The target is an acid phosphatase, an enzyme that removes phosphate groups from its substrates. The site in question is made mostly of loops, which the binder, an 89-residue helical minibinder, meets with its second and third helices.

Target sequence: MKLLFVCLGNICRSPAAEAVMKKVIQNHHLTEKYICDSAGTCSYHEGQQADSRMRKVGKSRGYQVDSISRPVVSSDFKNFDYIFAMDNDNYYELLDRCPEQYKQKIFKMVDFCTTIKTTEVPDPYYGGEKGFHRVIDILEDACENLIIKLEEGKLIN

Starting binder: MSRREESPAEVAALARRHSGEFLEVHLISLMSYVRDNGSADEEVLREFAEANAEAVRRDPDAVIGILALYDRELGRQFARVVRREAERR

This is the structural model for those sequences.
Amino acid sequence: MKLLFVCLGNICRSPAAEAVMKKVIQNHHLTEKYICDSAGTCSYHEGQQADSRMRKVGKSRGYQVDSISRPVVSSDFKNFDYIFAMDNDNYYELLDRCPEQYKQKIFKMVDFCTTIKTTEVPDPYYGGEKGFHRVIDILEDACENLIIKLEEGKLIN
Amino acid sequence: MSRREESPAEVAALARRHSGEFLEVHLISLMSYVRDNGSADEEVLREFAEANAEAVRRDPDAVIGILALYDRELGRQFARVVRREAERR
Repeated sequence: MKLLFVCLGNICRSPAAEAVMKKVIQNHHLTEKYICDSAGTCSYHEGQQADSRMRKVGKSRGYQVDSISRPVVSSDFKNFDYIFAMDNDNYYELLDRCPEQYKQKIFKMVDFCTTIKTTEVPDPYYGGEKGFHRVIDILEDACENLIIKLEEGKLIN
Repeated sequence: MSRREESPAEVAALARRHSGEFLEVHLISLMSYVRDNGSADEEVLREFAEANAEAVRRDPDAVIGILALYDRELGRQFARVVRREAERR
């Protein structure tokens, strides 16, 4: 099963989501069932490592945020089983670009949160170190519930 | 003119048309910050100006105007940051 995490630049939020989800999958002993990737709605950062501040904060919390930025491409909608938007702008852009037959694959990441109440995974770019920690807090909550729902077969759009 | 006359998407599209994808991406991140925090202080605006130094140098009034379309006070604050940087030269 292939999971794609999407934000604007693919340097902060979606690389963190990929890293957090990989750790959750590993902790549940499911590394043979799930493949994670991340992408951006824009191409500006293509080929770059994740933001150094996100990598540093991620490392301090036990994550290797090691993705290389790439844009979302049209084949992603067919090739991935589920696609997770970090914020509302990401979500609606994905829906606009997605062929009708694949739109049910697109979810908001925060819809899987159980303890943290938030409407989006906020863009941490200007938010300082606290912003990067908040992103990971939200993703830890969301990803733990996501793996449970995936294993129960309860993802429905 | 109201405080916010254009949607964030419309402001971002304008930034792309006038100064390209680099300004657009940074503007989206700044608007997201302002939405979440209610405002941006001088330090955040200086960071934005430094990140977009070429666009600001080339046409400072356009960048100020684009910010003002999103939030009039933000535009005024940014104009002061831009003026201060110009006076250093």

The site includes the target's tyrosines Y44, Y125 and Y126, hydrophobic L8, and acidic D89, E120 and D123. Every structure and outcome here is computed, and none is measured. Each binder mutant is compared with the reference, the best design so far.

## Mutant 1: A51->D

Binder A51, on helix 3, only grazes target Y126. What does A51->D do?

Prediction: Binding improves, and D51 joins the reference. The aspartate hydrogen-bonds to target Y126, while binder H26 loses its bond to that residue. A carboxylate may be the better partner for this tyrosine.

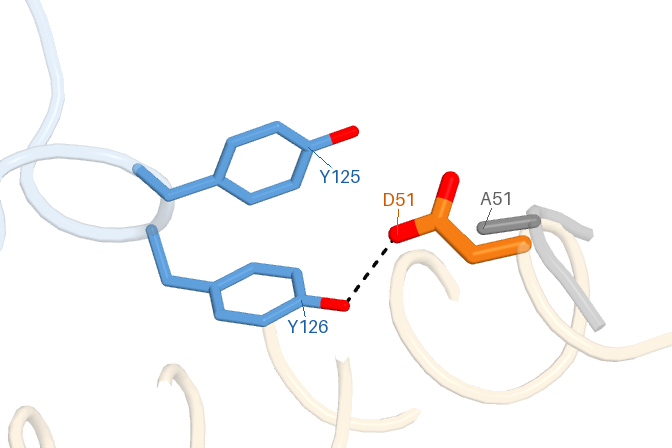
A51->D beside target Y125 and Y126, with the old side chain gray, the new one orange and target residues blue. Dashes in these pictures mark polar contacts in a single prediction; the text counts only contacts that most of the models share.

## Mutant 2: S29->R and E47->V

Binder S29, on helix 2, hydrogen-bonds to target D123 and touches Y125 and Y126. Binder E47, on helix 3, also meets target Y126. How do S29->R and E47->V fare together?

Prediction: The modelled interaction gets weaker. Arginine bonds to target H45 instead of D123, valine keeps the tyrosine contact, and binder D51 switches its bond to target Y125. The lost D123 bond is a plausible cause, though neither mutation is isolated here.

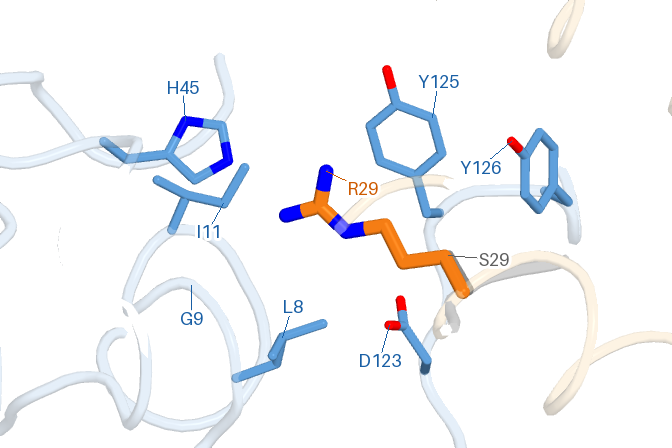
S29->R among target residues including H45, D123, Y125 and Y126.

## Mutant 3: F48->P

Binder F48, on helix 3, rests against target Y126. What follows from F48->P?

Prediction: A large loss, with no reliable placement of the binder. Proline removes the aromatic ring and probably disrupts the helix too.

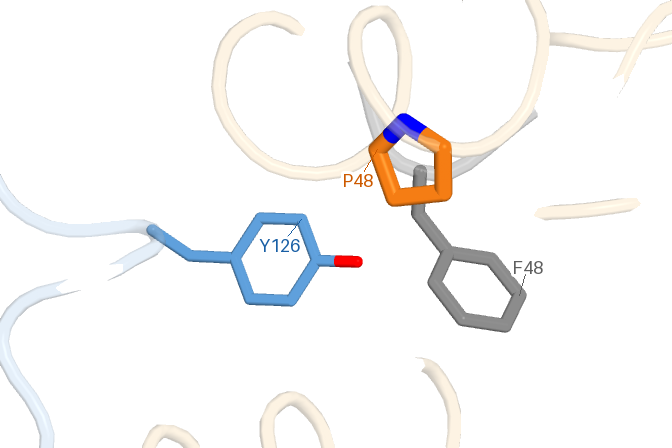
F48->P beside target Y126.

## Mutant 4: D36->Y and E47->W

Binder D36, on helix 2, skims target P122, and binder E47 lies against target Y126. What about two aromatics, D36->Y and E47->W?

Prediction: Affinity is about the same, and the reference stays. The new tyrosine contacts target P122 and hydrogen-bonds to R134, while tryptophan meets Y126. Contacts with target C42 and S43 disappear, perhaps cancelling any benefit.

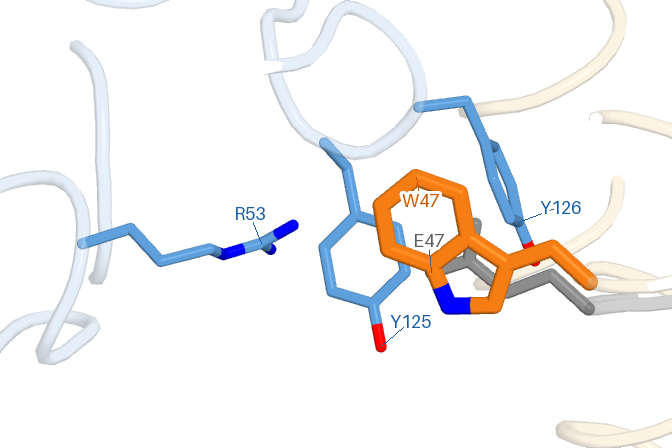
E47->W near target R53, Y125 and Y126.

## Mutant 5: L30->F

Binder L30, on helix 2, also touches target Y126. How does the larger ring of L30->F fare?

Prediction: Affinity is lower. Phenylalanine keeps the contact, but binder E21 and F22 lose theirs with target Y44. The extra bulk may shift the helix.

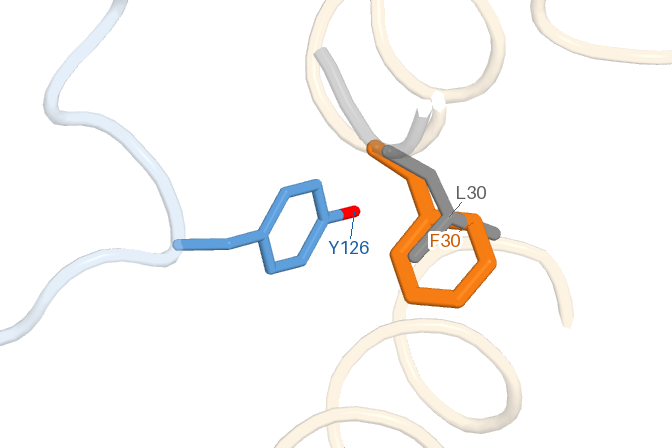
L30->F beside target Y126.

## Mutant 6: Y33->M and D51->M

Binder Y33, on helix 2, covers target Y126 and G127, while binder D51 bonds to that same tyrosine. What happens with Y33->M and D51->M?

Prediction: Binding is severely impaired, and the binder's position becomes uncertain. Losing the ring, the hydrogen bond or both could be responsible.

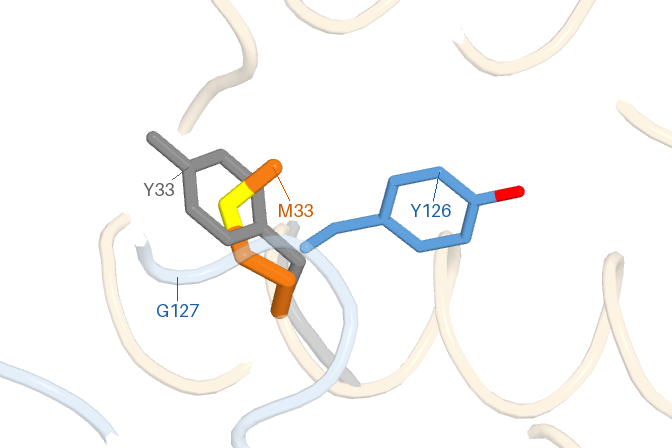
Y33->M beside target Y126 and G127.

## Mutant 7: E21->L

Binder E21, on helix 2, touches target C42 and Y44 and hydrogen-bonds to the S43 backbone. Does E21->L make a difference?

Prediction: Binding hardly changes, so the reference keeps E21. Leucine only brushes target S43 and Y44, but binder V25 gains contact with that tyrosine and may compensate.

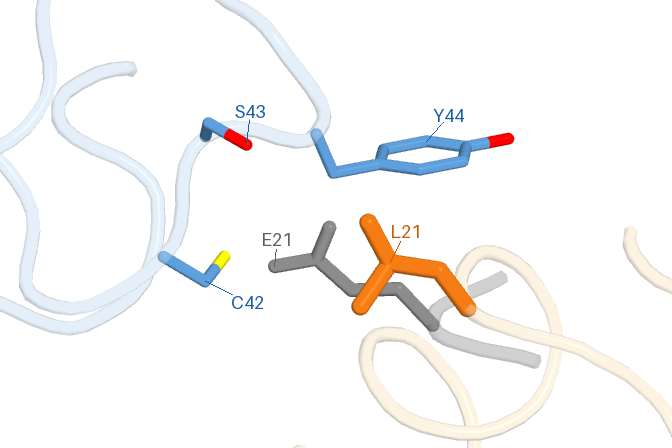
E21->L near target C42, S43 and Y44.

## Mutant 8: I28->E

Binder I28, on helix 2, sits against target L8. What is the effect of I28->E?

Prediction: Affinity is far lower. Glutamate still reaches target L8, but a charge beside that hydrophobic residue, and near acidic D89, is probably costly.

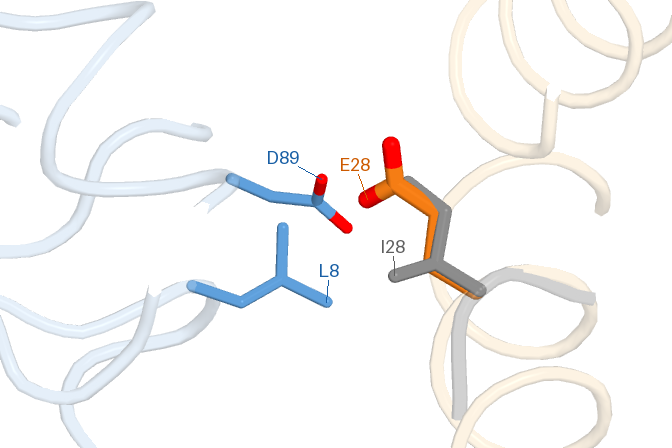
I28->E with target L8 and D89.

## Mutant 9: S29->R and D51->E

Binder S29 and D51 hydrogen-bond to target D123 and Y126, respectively. What comes of pairing S29->R with D51->E?

Prediction: The pair impairs binding. The bonds move to target H45 and Y125, and binder L30 loses target Y126, although binder R35 gains a salt bridge to target D89. The longer side chains may disturb the fit around the tyrosines.

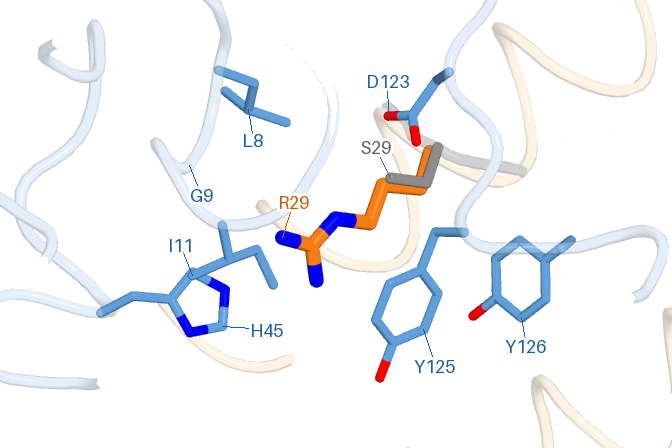
S29->R with surrounding target residues, including H45, D123, Y125 and Y126.

## Mutant 10: A12->R

Binder A12, on helix 1, makes no consistent contact with the target. Does A12->R matter?

Prediction: The modelled interaction gets stronger, and R12 joins D51 in the reference. Arginine forms a salt bridge with target D89, and binder V25 gains contact with target Y44. The long, positive side chain likely helps by reaching an acid that alanine cannot.

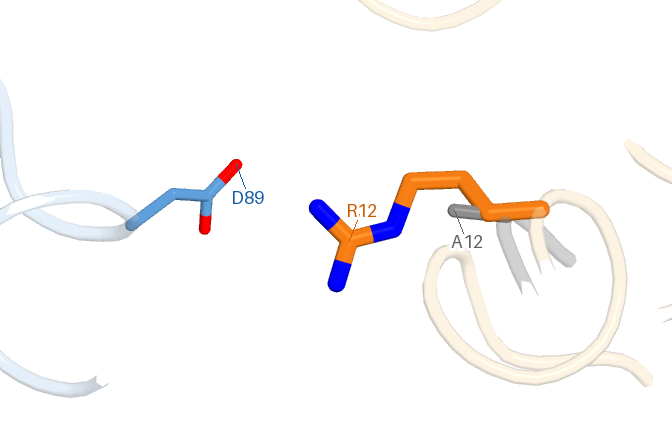
A12->R with target D89.

## Mutant 11: E21->S and R76->E

In this reference, binder E21 leans on target Y44, while binder R76, on helix 5, has no lasting target partner. What do E21->S and R76->E do?

Prediction: Affinity stays about level, and neither is kept. Serine scarcely reaches target Y44, and the new glutamate finds no partner. As with leucine, position 21 seems tolerant.

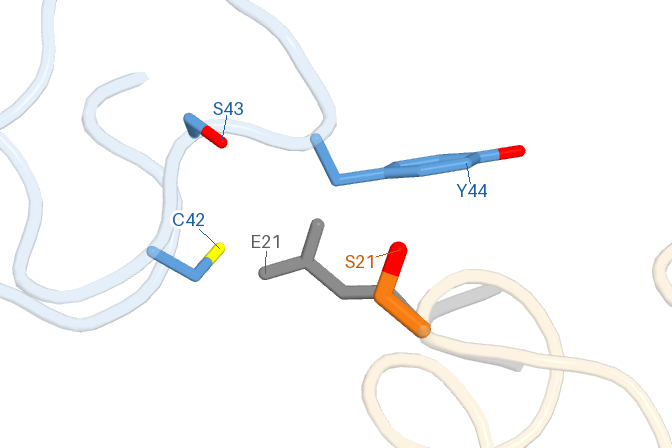
E21->S near target C42, S43 and Y44.

## Mutant 12: S29->T and D51->E

Binder S29 bonds to target D123, and binder D51 to target Y126. What if each grows by a carbon, through S29->T and D51->E?

Prediction: The modelled interaction gets much weaker. Both hydrogen bonds vanish, and binder H26, L30 and E47 lose contacts too. The functional groups are unchanged, so geometry probably matters, though the blame cannot be divided between the mutations.

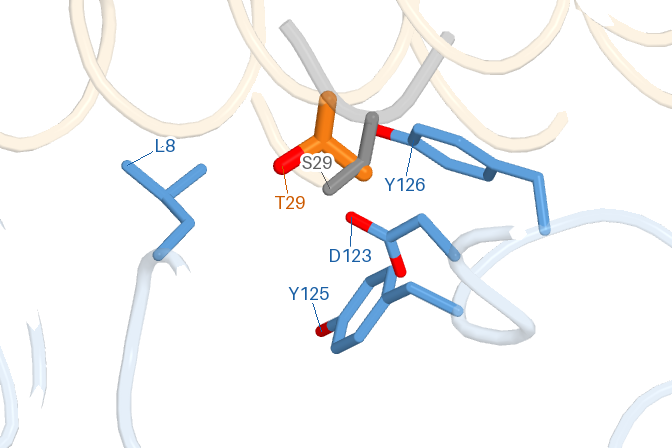
S29->T among target L8, D123, Y125 and Y126.

## Mutant 13: E47->V

Binder E47 now forms a salt bridge with target R53 besides touching Y126. What does E47->V do alone?

Prediction: There is no clear gain or loss, and the reference stands. Valine retains the tyrosine contact without the salt bridge, which suggests that the bridge contributes little.

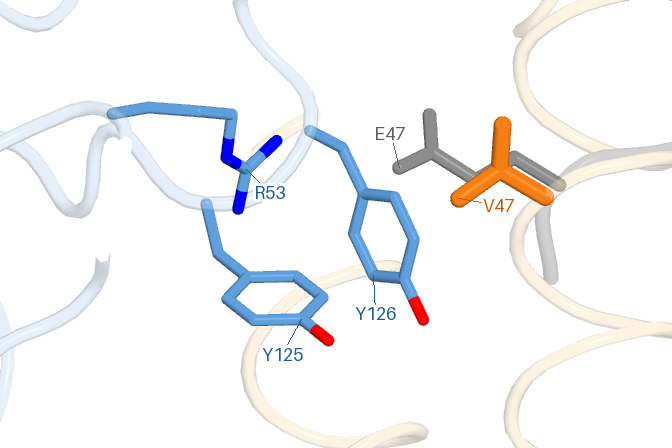
E47->V near target R53, Y125 and Y126.

## Mutant 14: I28->W

Binder I28 makes a hydrophobic contact with target L8. How does I28->W compare?

Prediction: Affinity drops. Tryptophan touches target L8 and D89 and hydrogen-bonds to the latter. These added contacts do not explain the loss, though the ring may be too bulky.

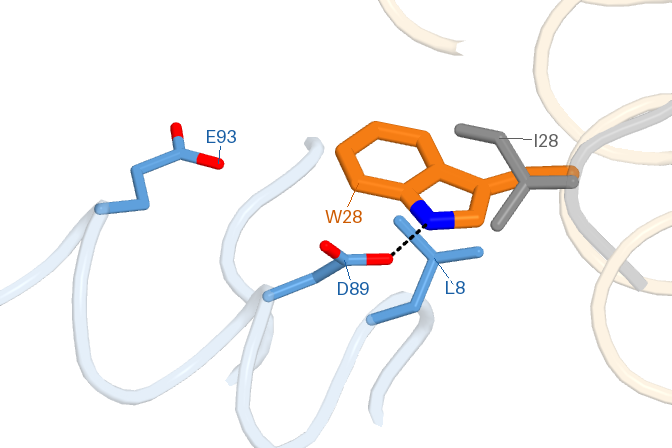
I28->W with target L8, D89 and E93.

## Mutant 15: F22->Y and I28->F

On helix 2, binder F22 and I28 meet target Y44 and L8, respectively. Where do F22->Y and I28->F lead?

Prediction: Binding weakens. Both contacts persist and the new phenylalanine also reaches target D89, but binder H26 loses target Y44. Crowding at position 28 would fit the tryptophan result, although F22->Y may contribute.

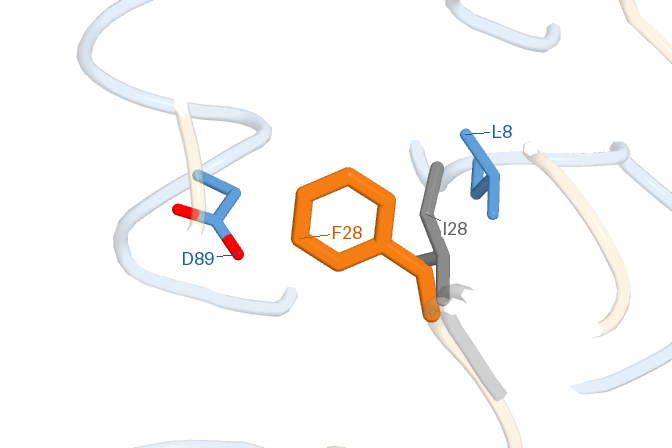
I28->F with target L8 and D89.

## Mutant 16: D51->L

Binder D51 hydrogen-bonds to target Y126. What happens with D51->L, similar in shape but nonpolar?

Prediction: Binding is greatly impaired, and no dependable bound arrangement emerges. Leucine cannot make the bond and is bulkier than the original alanine, so a short polar group probably suits this spot best.

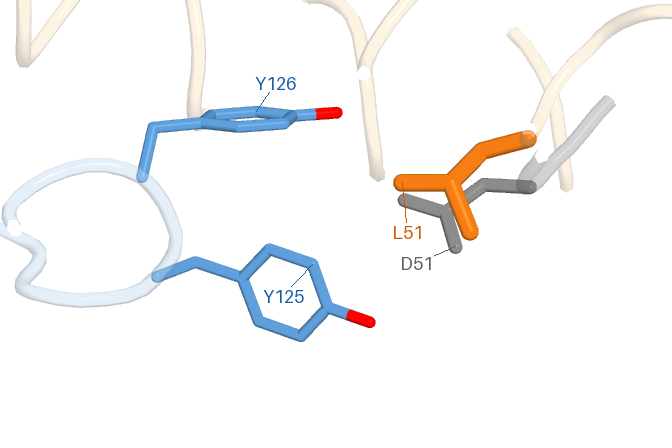
D51->L beside target Y125 and Y126.

## Mutant 17: F22->A and E47->A

Binder F22 rests on target Y44, while binder E47 pairs with target R53 and touches Y126. What is the result of F22->A with E47->A?

Prediction: A large gain, and both mutations enter the reference. Each alanine keeps its tyrosine contact, and the salt bridge goes. Smaller side chains may let the helices settle better, but the contacts alone do not explain the gain, and neither mutation can claim it separately.

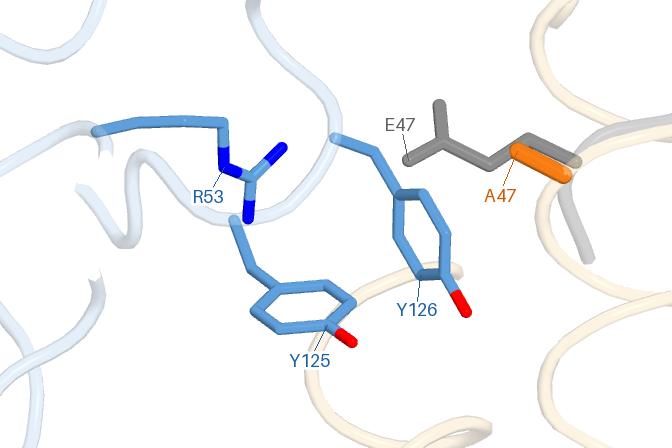
E47->A near target R53, Y125 and Y126.

## What this target wants

The best design carries A12->R, F22->A, E47->A and A51->D. Its predicted binding is far stronger than the starting binder's, and its interface is modelled with confidence.

Final binder: MSRREESPAEVRALARRHSGEALEVHLISLMSYVRDNGSADEEVLRAFAEDNAEAVRRDPDAVIGILALYDRELGRQFARVVRREAERR

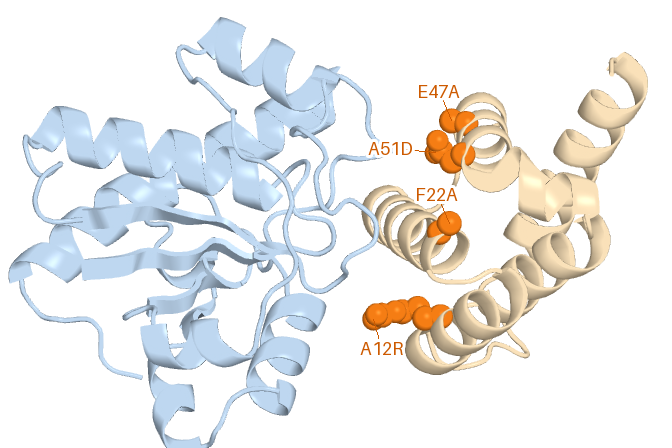
The final complex, with the target pale blue, the binder pale orange and side chains that differ from the start as orange spheres.

The predictions favor a binder that surrounds target Y126, using binder L30, Y33, V44 and F48 for packing and a short aspartate at 51 for hydrogen bonding. On helix 2, they favor a medium-sized hydrophobic residue, isoleucine, at 28 against target L8. Serine at 29, bonded to target D123, also looks preferred, although it is only ever changed alongside another position.

Alanines at binder positions 22 and 47 are favored as a pair. So is arginine at 12, near target D89, though its salt bridge is not among the final model's contacts. Binder R35 supplies a positive partner for target E120, and binder positions 21 and 47 accept varied side chains.

The predictions argue against proline at 48, an acid or aromatic ring at 28, phenylalanine at 30 and a bulky nonpolar residue at 51. Added contacts do not reliably raise predicted affinity here, and how well a side chain fits appears to matter more.